Mutations of a Helical Minibinder against a STAS Domain Protein

The starting design was a 73-residue minibinder that laid two helices across a largely helical face of its target, a STAS domain-containing protein from Candidatus Cloacimonadota. All structures and binding outcomes described here were computed, not measured.

Target sequence: MNIELSLDGKVAKMKIDGILNSKNAYLLQEKLTEVLNSDATLLELDLLDCRNISSTGIGKILLFYKDFITKGGEIEVVRSSNSVYELFSMLKLNQLFTVNLG

Starting binder sequence: MSEEERRRRRIRRVIRKLKRLLPVVISKLARAARKLARTSDPEKKEEYRAFIRMLVGLIPEIERIIRELEAEL

This is the structural model for those sequences.
């Protein structure tokens, strides 16, 4: 699993490649903390090449969501794989933030 | 309105949204359990078991986040 993060003023762009599971969710948490500590007010999250997300991974995203939204930030999944899109839609995570299909 | 009041409004809104996710997760868990019971294909059974494990793991994560937000009010 690989995470690319680009911080460009008010916009953070993050891409996750591979499988997000309980063993590597700490890497996601570290990158999301960088976004929280930055001046970013928008996170653009790219999940097109993310093949699978565990409950721990979703938990880290929700933990970030609560911190980022409460300080006035905004999240958008700019692209997602079919499997991630269906999972997020099924769980109604697309009611918390925008989730786009690939 | 003050920034603190806006922050508290956002917190309350997030709590409401997260609390509404719990019955969705529980409903999907119940449906997956029924499908597992009716499925004979071993590959499909494992898919339902994996999905059930994911849903079961997600509930305490959502509950913890709600508790943390409530403590901030």
């Amino acid at each position: 699993m690989n995470i690319e993060l680009s911080l460009d003023g008010k916009v953070a762009k993050m891409k996750i490649d591979g499988i997000l599971n309980s063993k590597n969710a700490y890497l996601l948490q570290e990158k999301l903390t960088e976004v929280l500590n930055s001046d970013a007010t928008l996170l653009e999250l790219d999940l097109l090449d993310c093949r699978n997300i565990s409950s721990t991974g979703i938990g880290k995203i929700l933990l970030f969501y609560k911190d980022f939204i409460t300080k006035g930030g905004e999240i958008e999944v700019v692209r997602s794989s079919n499997s991630v899109y269906e999972l997020f839609s099924m769980l109604k995570l697309n009611q918390l933030f925008t989730v786009n299909l690939g | 309105m003050s920034e603190e009041e806006r922050r508290r409004r956002r917190i309350r809104r997030v709590i409401r949204k997260l609390k509404r996710l719990l019955p969705v997760v529980i409903s999907k868990l119940a449906r997956a359990a029924r499908k597992l019971a009716r499925t004979s294909d071993p590959e499909k059974k494992e898919e339902y078991r994996a999905f059930i494990r994911m849903l079961v793991g997600l509930i305490p994560e959502i509950e913890r986040i709600i508790r943390e937000l409530e403590a901030e009010l």

The binder's first helix ran from target Thr70 and Ile69, past Leu96, to Lys92 and Met90. Its second crossed target Ser55, Ile58 and Leu62 and formed a salt bridge with Lys66. Each step mutated the baseline, the best binder so far, and was compared with it.

Step 1. The mutation p.Leu18Val shortened a first-helix residue that grazed target Leu62 and Leu96. It had no appreciable effect on predicted binding and was not kept. Valine brushed target Tyr65 and Leu96, so one marginal hydrophobic contact apparently served as well as another.

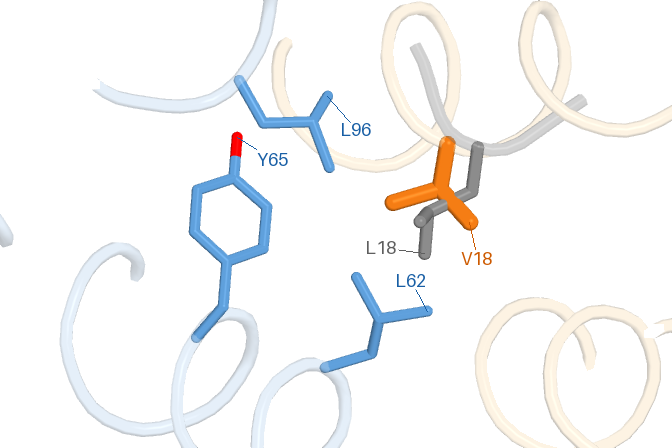
p.Leu18Val near target Leu62, Tyr65 and Leu96, with the old side chain gray, the new one orange and target residues blue. Only one of the repeated predictions is pictured each time, with dashes for its possible hydrogen bonds; only those that persist from model to model count as bonds in the text.

Step 2. Through p.Lys17Glu, a charge lying against target Leu96 was reversed. Predicted affinity held steady, and the baseline stood. Glutamate also rested on Leu96, suggesting that this contact relied on the side chain's carbon stem rather than its charge.

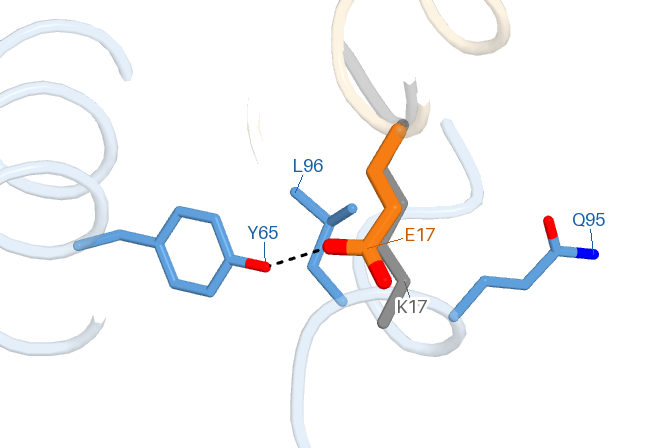
p.Lys17Glu beside target Tyr65, Gln95 and Leu96.

Step 3. The mutation p.Val24Glu replaced a residue touching target Leu91 and Lys92. The expected affinity roughly equaled that of the baseline, which was retained. Glutamate formed a salt bridge with Lys92 but left Leu91, and the two changes may have canceled.

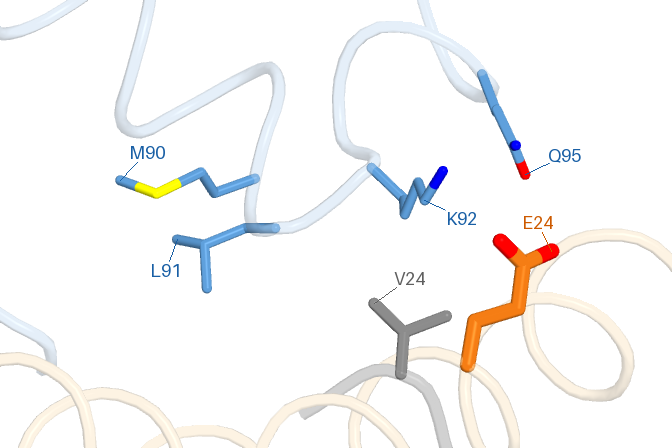
p.Val24Glu beside target Leu91 and Lys92.

Step 4. In the second helix, p.Ile65Val trimmed a side chain seated against target Leu62, Leu63 and Lys66. The effect on predicted binding was favorable, and this became the baseline. Valine kept the same partners, while binder Leu58 reached target Leu91. The smaller residue perhaps let the helix settle more snugly.

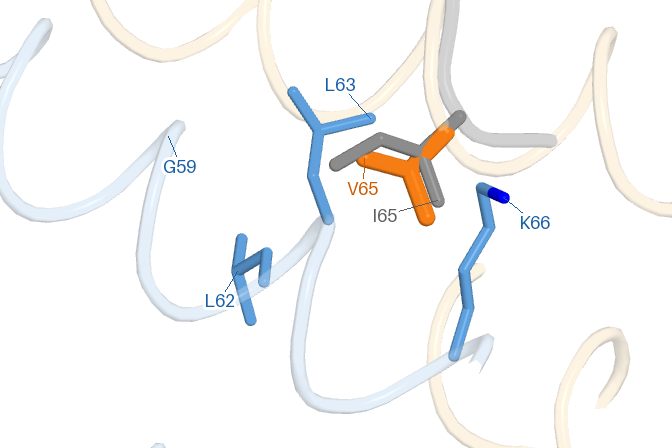
p.Ile65Val against target Leu62, Leu63 and Lys66.

Step 5. The pair p.Val14Trp + p.Met54Ser altered a valine resting on target Tyr65 and Ile69 and a methionine resting on target Ser55 and Leu87. It greatly weakened predicted binding and was discarded. No reliable bound arrangement emerged, so new contacts could not be assigned. Crowding by tryptophan, loss of hydrophobic cover with serine, or both could have been responsible.

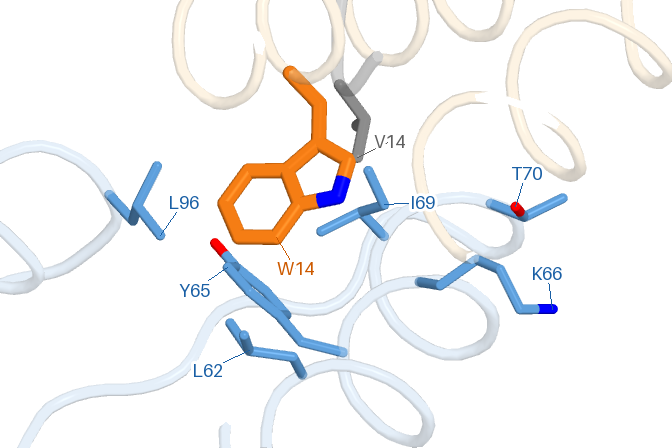
p.Val14Trp near target Tyr65, Lys66 and Ile69.

Step 6. Through p.Leu21Val + p.Met54Phe, the binder was modified where Leu21 met target Lys92 and Met54 met target Ser55 and Leu87. Predicted affinity rose, and both mutations were carried forward. Val21 touched target Lys92 and Leu93, while Phe54 spread over target Ser54, Ser55, Ile58, Leu87 and Leu91. The ring plausibly filled this largely hydrophobic site better, although its contribution was not isolated.

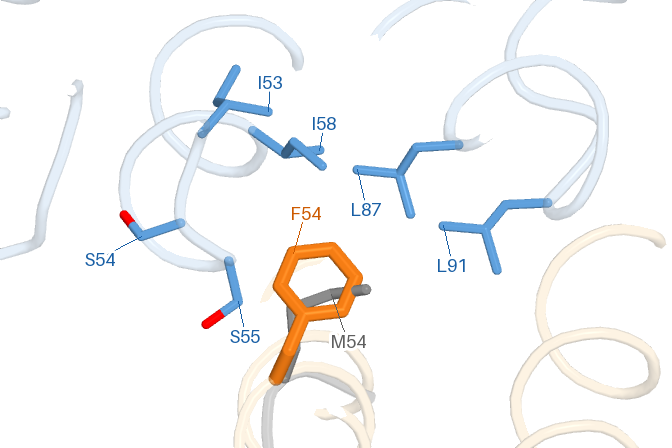
p.Met54Phe among target Ser55, Ile58, Leu87 and Leu91.

Step 7. The set p.Ile11Ala + p.Lys28Asn + p.Pro60Gly replaced an isoleucine grazing target Ile69, a lysine lying on target Met90, and a proline with no lasting target contact. Its predicted affinity exceeded that of the baseline, which it replaced. Ala11 brushed target Thr70, Gly60 stayed clear, and Asn28 and binder Leu55 both met target Leu91. Better coverage of Leu91 or removal of a helix-distorting proline may have helped, but no single mutation could be credited.

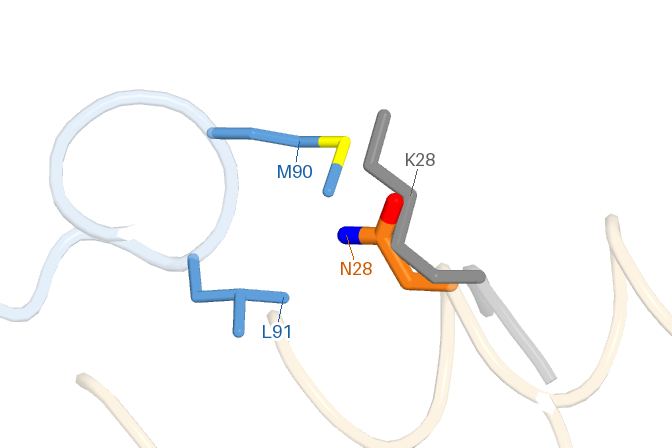
p.Lys28Asn beside target Met90 and Leu91.

Step 8. The pair p.Arg10Ser + p.Lys17Met removed an arginine that hydrogen-bonded to the backbone of target Ile69 and Thr70, and a lysine now only skimming target Tyr65, Gln95 and Leu96. The effect on modeled binding was detrimental, and the pair was dropped. Ser10 merely touched Ile69, and Met17 lay on Leu96, which binder Val21 left. The lost hydrogen bonds were a plausible but unproven cause.

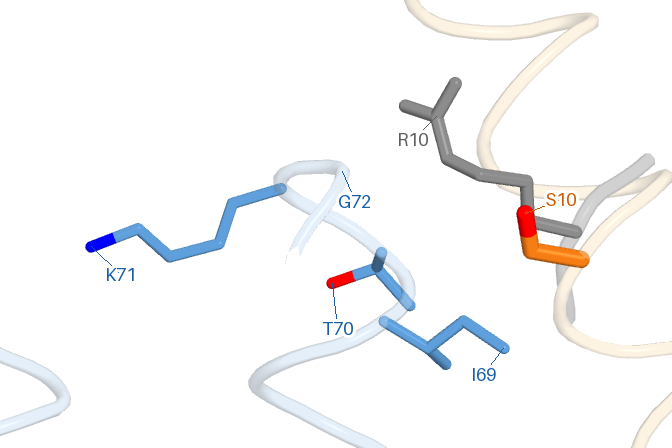
p.Arg10Ser near target Ile69, Thr70 and Gly72.

Step 9. The pair p.Glu61Gly + p.Glu68Asp shortened one glutamate lying on target Gly59 and another salt-bridged to target Lys66. It left predicted binding about the same and was not adopted. Gly61 lost contact, and Asp68 touched Lys66 without a salt bridge; binder Glu72 lost its bridge too. These exposed ion pairs probably contributed little.

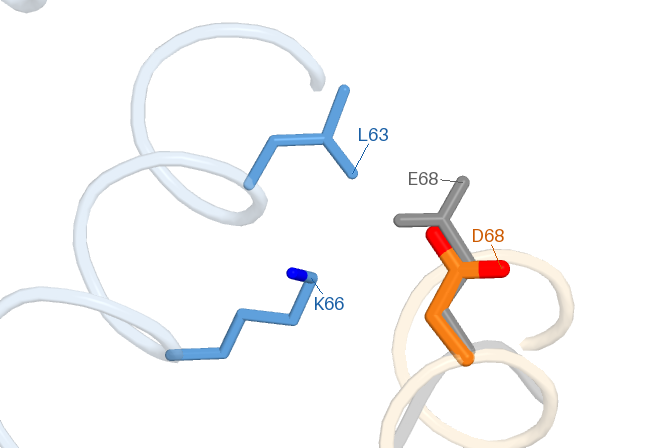
p.Glu68Asp beside target Leu63 and Lys66.

Step 10. Through p.Ala11Ile + p.Leu69Val + p.Glu72Ser, the binder was changed at an alanine grazing target Thr70, a leucine on target Lys66, and a glutamate paired with Lys66 but close to target Asp67. Expected affinity held steady, and the baseline remained. Ile11 settled on Thr70, Val69 only skimmed Lys66, and Ser72 disengaged. Losing attraction and repulsion together at position 72 may have cost little.

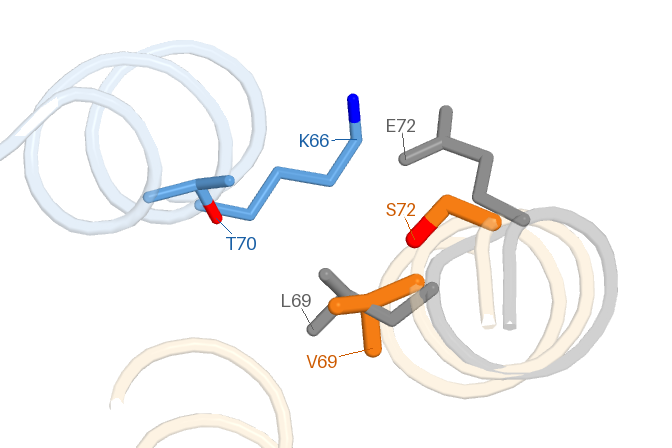
p.Leu69Val + p.Glu72Ser near target Lys66 and Thr70.

Step 11. The pair p.Val14Met + p.Glu72Met replaced the valine on target Tyr65 and Ile69 and the glutamate near target Lys66 and Asp67. Its predicted affinity about matched that of the baseline, so it was set aside. Met14 added Lys66 to its partners, and Met72 lay on Lys66 and target Thr70. These gains may have been offset as binder Val65 left Lys66 and binder Arg10 lost its hydrogen bond to Ile69.

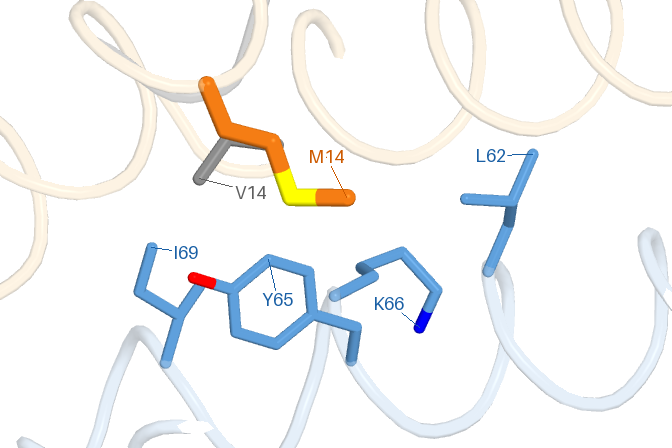
p.Val14Met against target Tyr65, Lys66 and Ile69.

Step 12. The set p.Val24Tyr + p.Phe54Tyr + p.Val65Tyr replaced Val24 on target Leu91 and Lys92, Phe54 in the site around target Ile58 and Leu87, and Val65 on target Leu62, Leu63 and Lys66. The effect on predicted binding was strongly detrimental, and the set was rejected. Tyr54 and Tyr65 hydrogen-bonded to the backbone of target Ile53 and Gly59, respectively, but binder positions 24, 28, 54 and 55 all lost Leu91. The added bulk probably pried the binder away from that leucine, though no one tyrosine could be blamed.

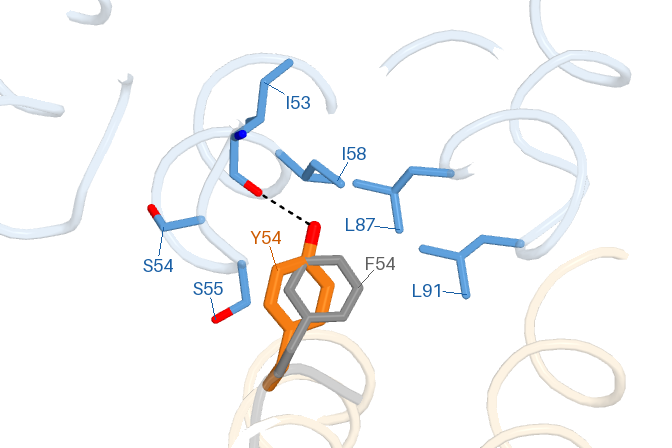
p.Phe54Tyr among target Ile53, Ile58, Leu87 and Leu91.

Step 13. The pair p.Lys17Arg + p.Leu69Tyr changed the lysine skimming target Tyr65, Gln95 and Leu96 and the leucine on target Lys66. It weakened predicted binding and was not kept. Arg17 stayed marginal, while Tyr69 hydrogen-bonded to target Thr70 and the Lys66 backbone, and binder Glu68 parted from Lys66. The ring may have crowded this edge, but the contacts gave no clear explanation.

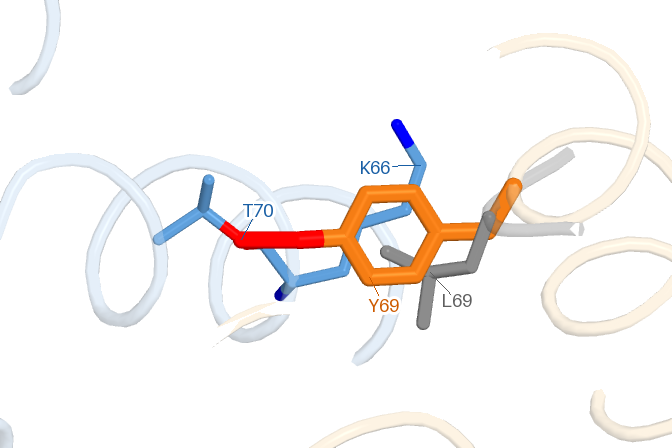
p.Leu69Tyr beside target Lys66 and Thr70.

Step 14. Through p.Val14Ile, the residue on target Tyr65 and Ile69 was enlarged by one carbon. Computed affinity held steady, and valine was retained. Isoleucine had the same partners, so the extra carbon presumably found nothing more to bury.

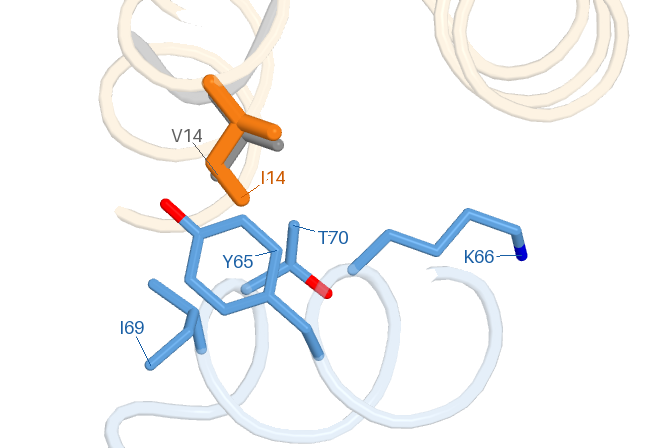
p.Val14Ile against target Tyr65 and Ile69.

Step 15. The mutation p.Leu69Glu put an acid in place of the leucine on target Lys66. Predicted affinity was level with that of the baseline, which stood. Glutamate still touched Lys66 and hydrogen-bonded to target Thr70, perhaps balancing its nearness to acidic target Asp67. Binder Glu68 again lost its salt bridge, so that loss alone was unlikely to explain step 13.

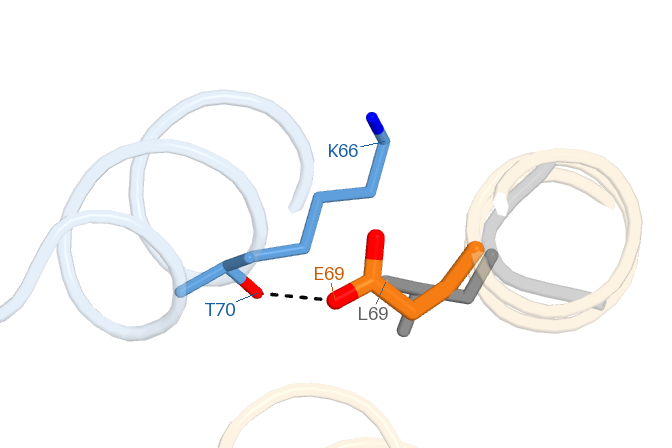
p.Leu69Glu beside target Lys66 and Thr70.

Step 16. The mutation p.Ala11Arg lengthened the residue grazing target Thr70. Its effect on modeled binding was neutral, and it was not adopted. Arginine lay along Thr70, while binder Arg10 lost its hydrogen bond to target Ile69. This rim position apparently had room for a long, flexible side chain.

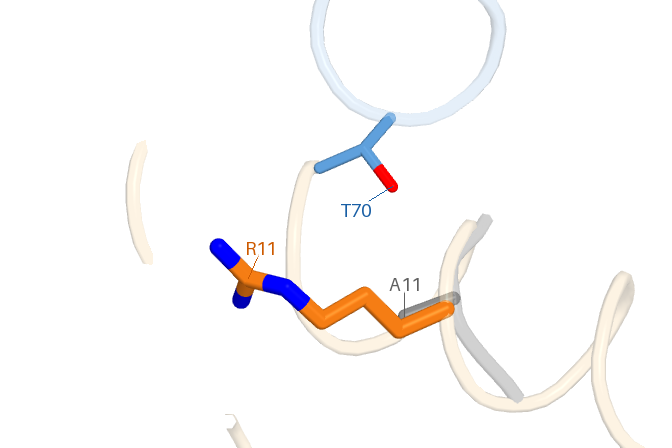
p.Ala11Arg beside target Thr70.

Step 17. The pair p.Arg10His + p.Ala11Tyr replaced the arginine bonded to the backbone of target Ile69 and Thr70 and the alanine beside Thr70. It sharply weakened predicted binding and was rejected. Both rings touched Ile69, and Tyr11 also met Thr70, but the hydrogen bonds from position 10 were gone. As in step 8, losing arginine was a likely factor, possibly compounded here by the tyrosine's bulk.

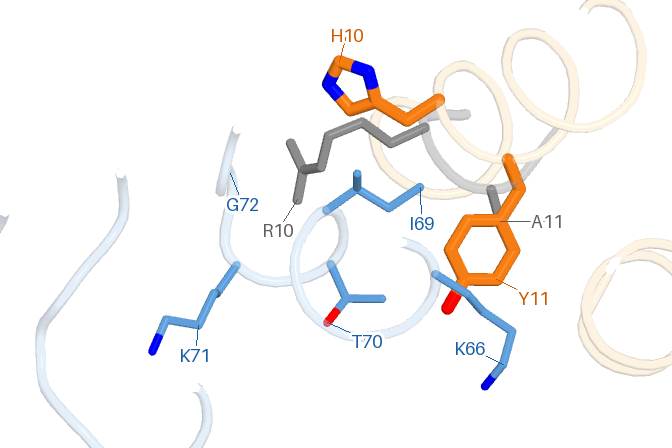
p.Arg10His + p.Ala11Tyr near target Ile69, Thr70 and Gly72.

The best design overall was that of step 7, carrying p.Ile11Ala + p.Leu21Val + p.Lys28Asn + p.Met54Phe + p.Pro60Gly + p.Ile65Val. It was predicted to bind far better than the starting design, with a confidently modeled interface.

Final binder sequence: MSEEERRRRRARRVIRKLKRVLPVVISNLARAARKLARTSDPEKKEEYRAFIRFLVGLIGEIERVIRELEAEL

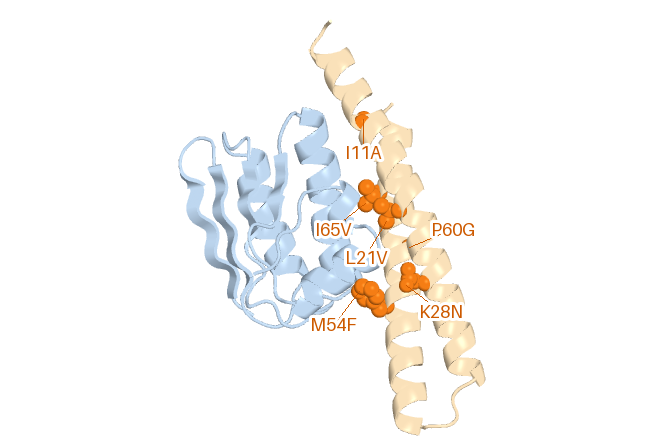
The final complex, with the target pale blue, the binder pale orange and side chains differing from the start as orange spheres.

The predictions favored a binder that covered the target's hydrophobic face closely. Phenylalanine at binder position 54 suited the site around target Ile58, Leu87 and Leu91, with binder Val24, Asn28 and Leu55 also covering Leu91. Position 65 favored a compact valine against target Leu62 and Leu63, position 14 accepted valine, isoleucine or methionine against target Tyr65 and Ile69, and Val21 lay on target Leu96. Arginine appeared preferable at position 10, where it reached the backbone of target Ile69 and Thr70.

Salt bridges to target Lys66 or Lys92 offered little predicted advantage, and new hydrogen bonds did not ensure improvement. The predictions argued against uncovering Leu91, replacing Arg10, or placing tyrosine or tryptophan at binder positions 11, 14, 24, 54, 65 and 69, although each of these changes was seen only in combination with others.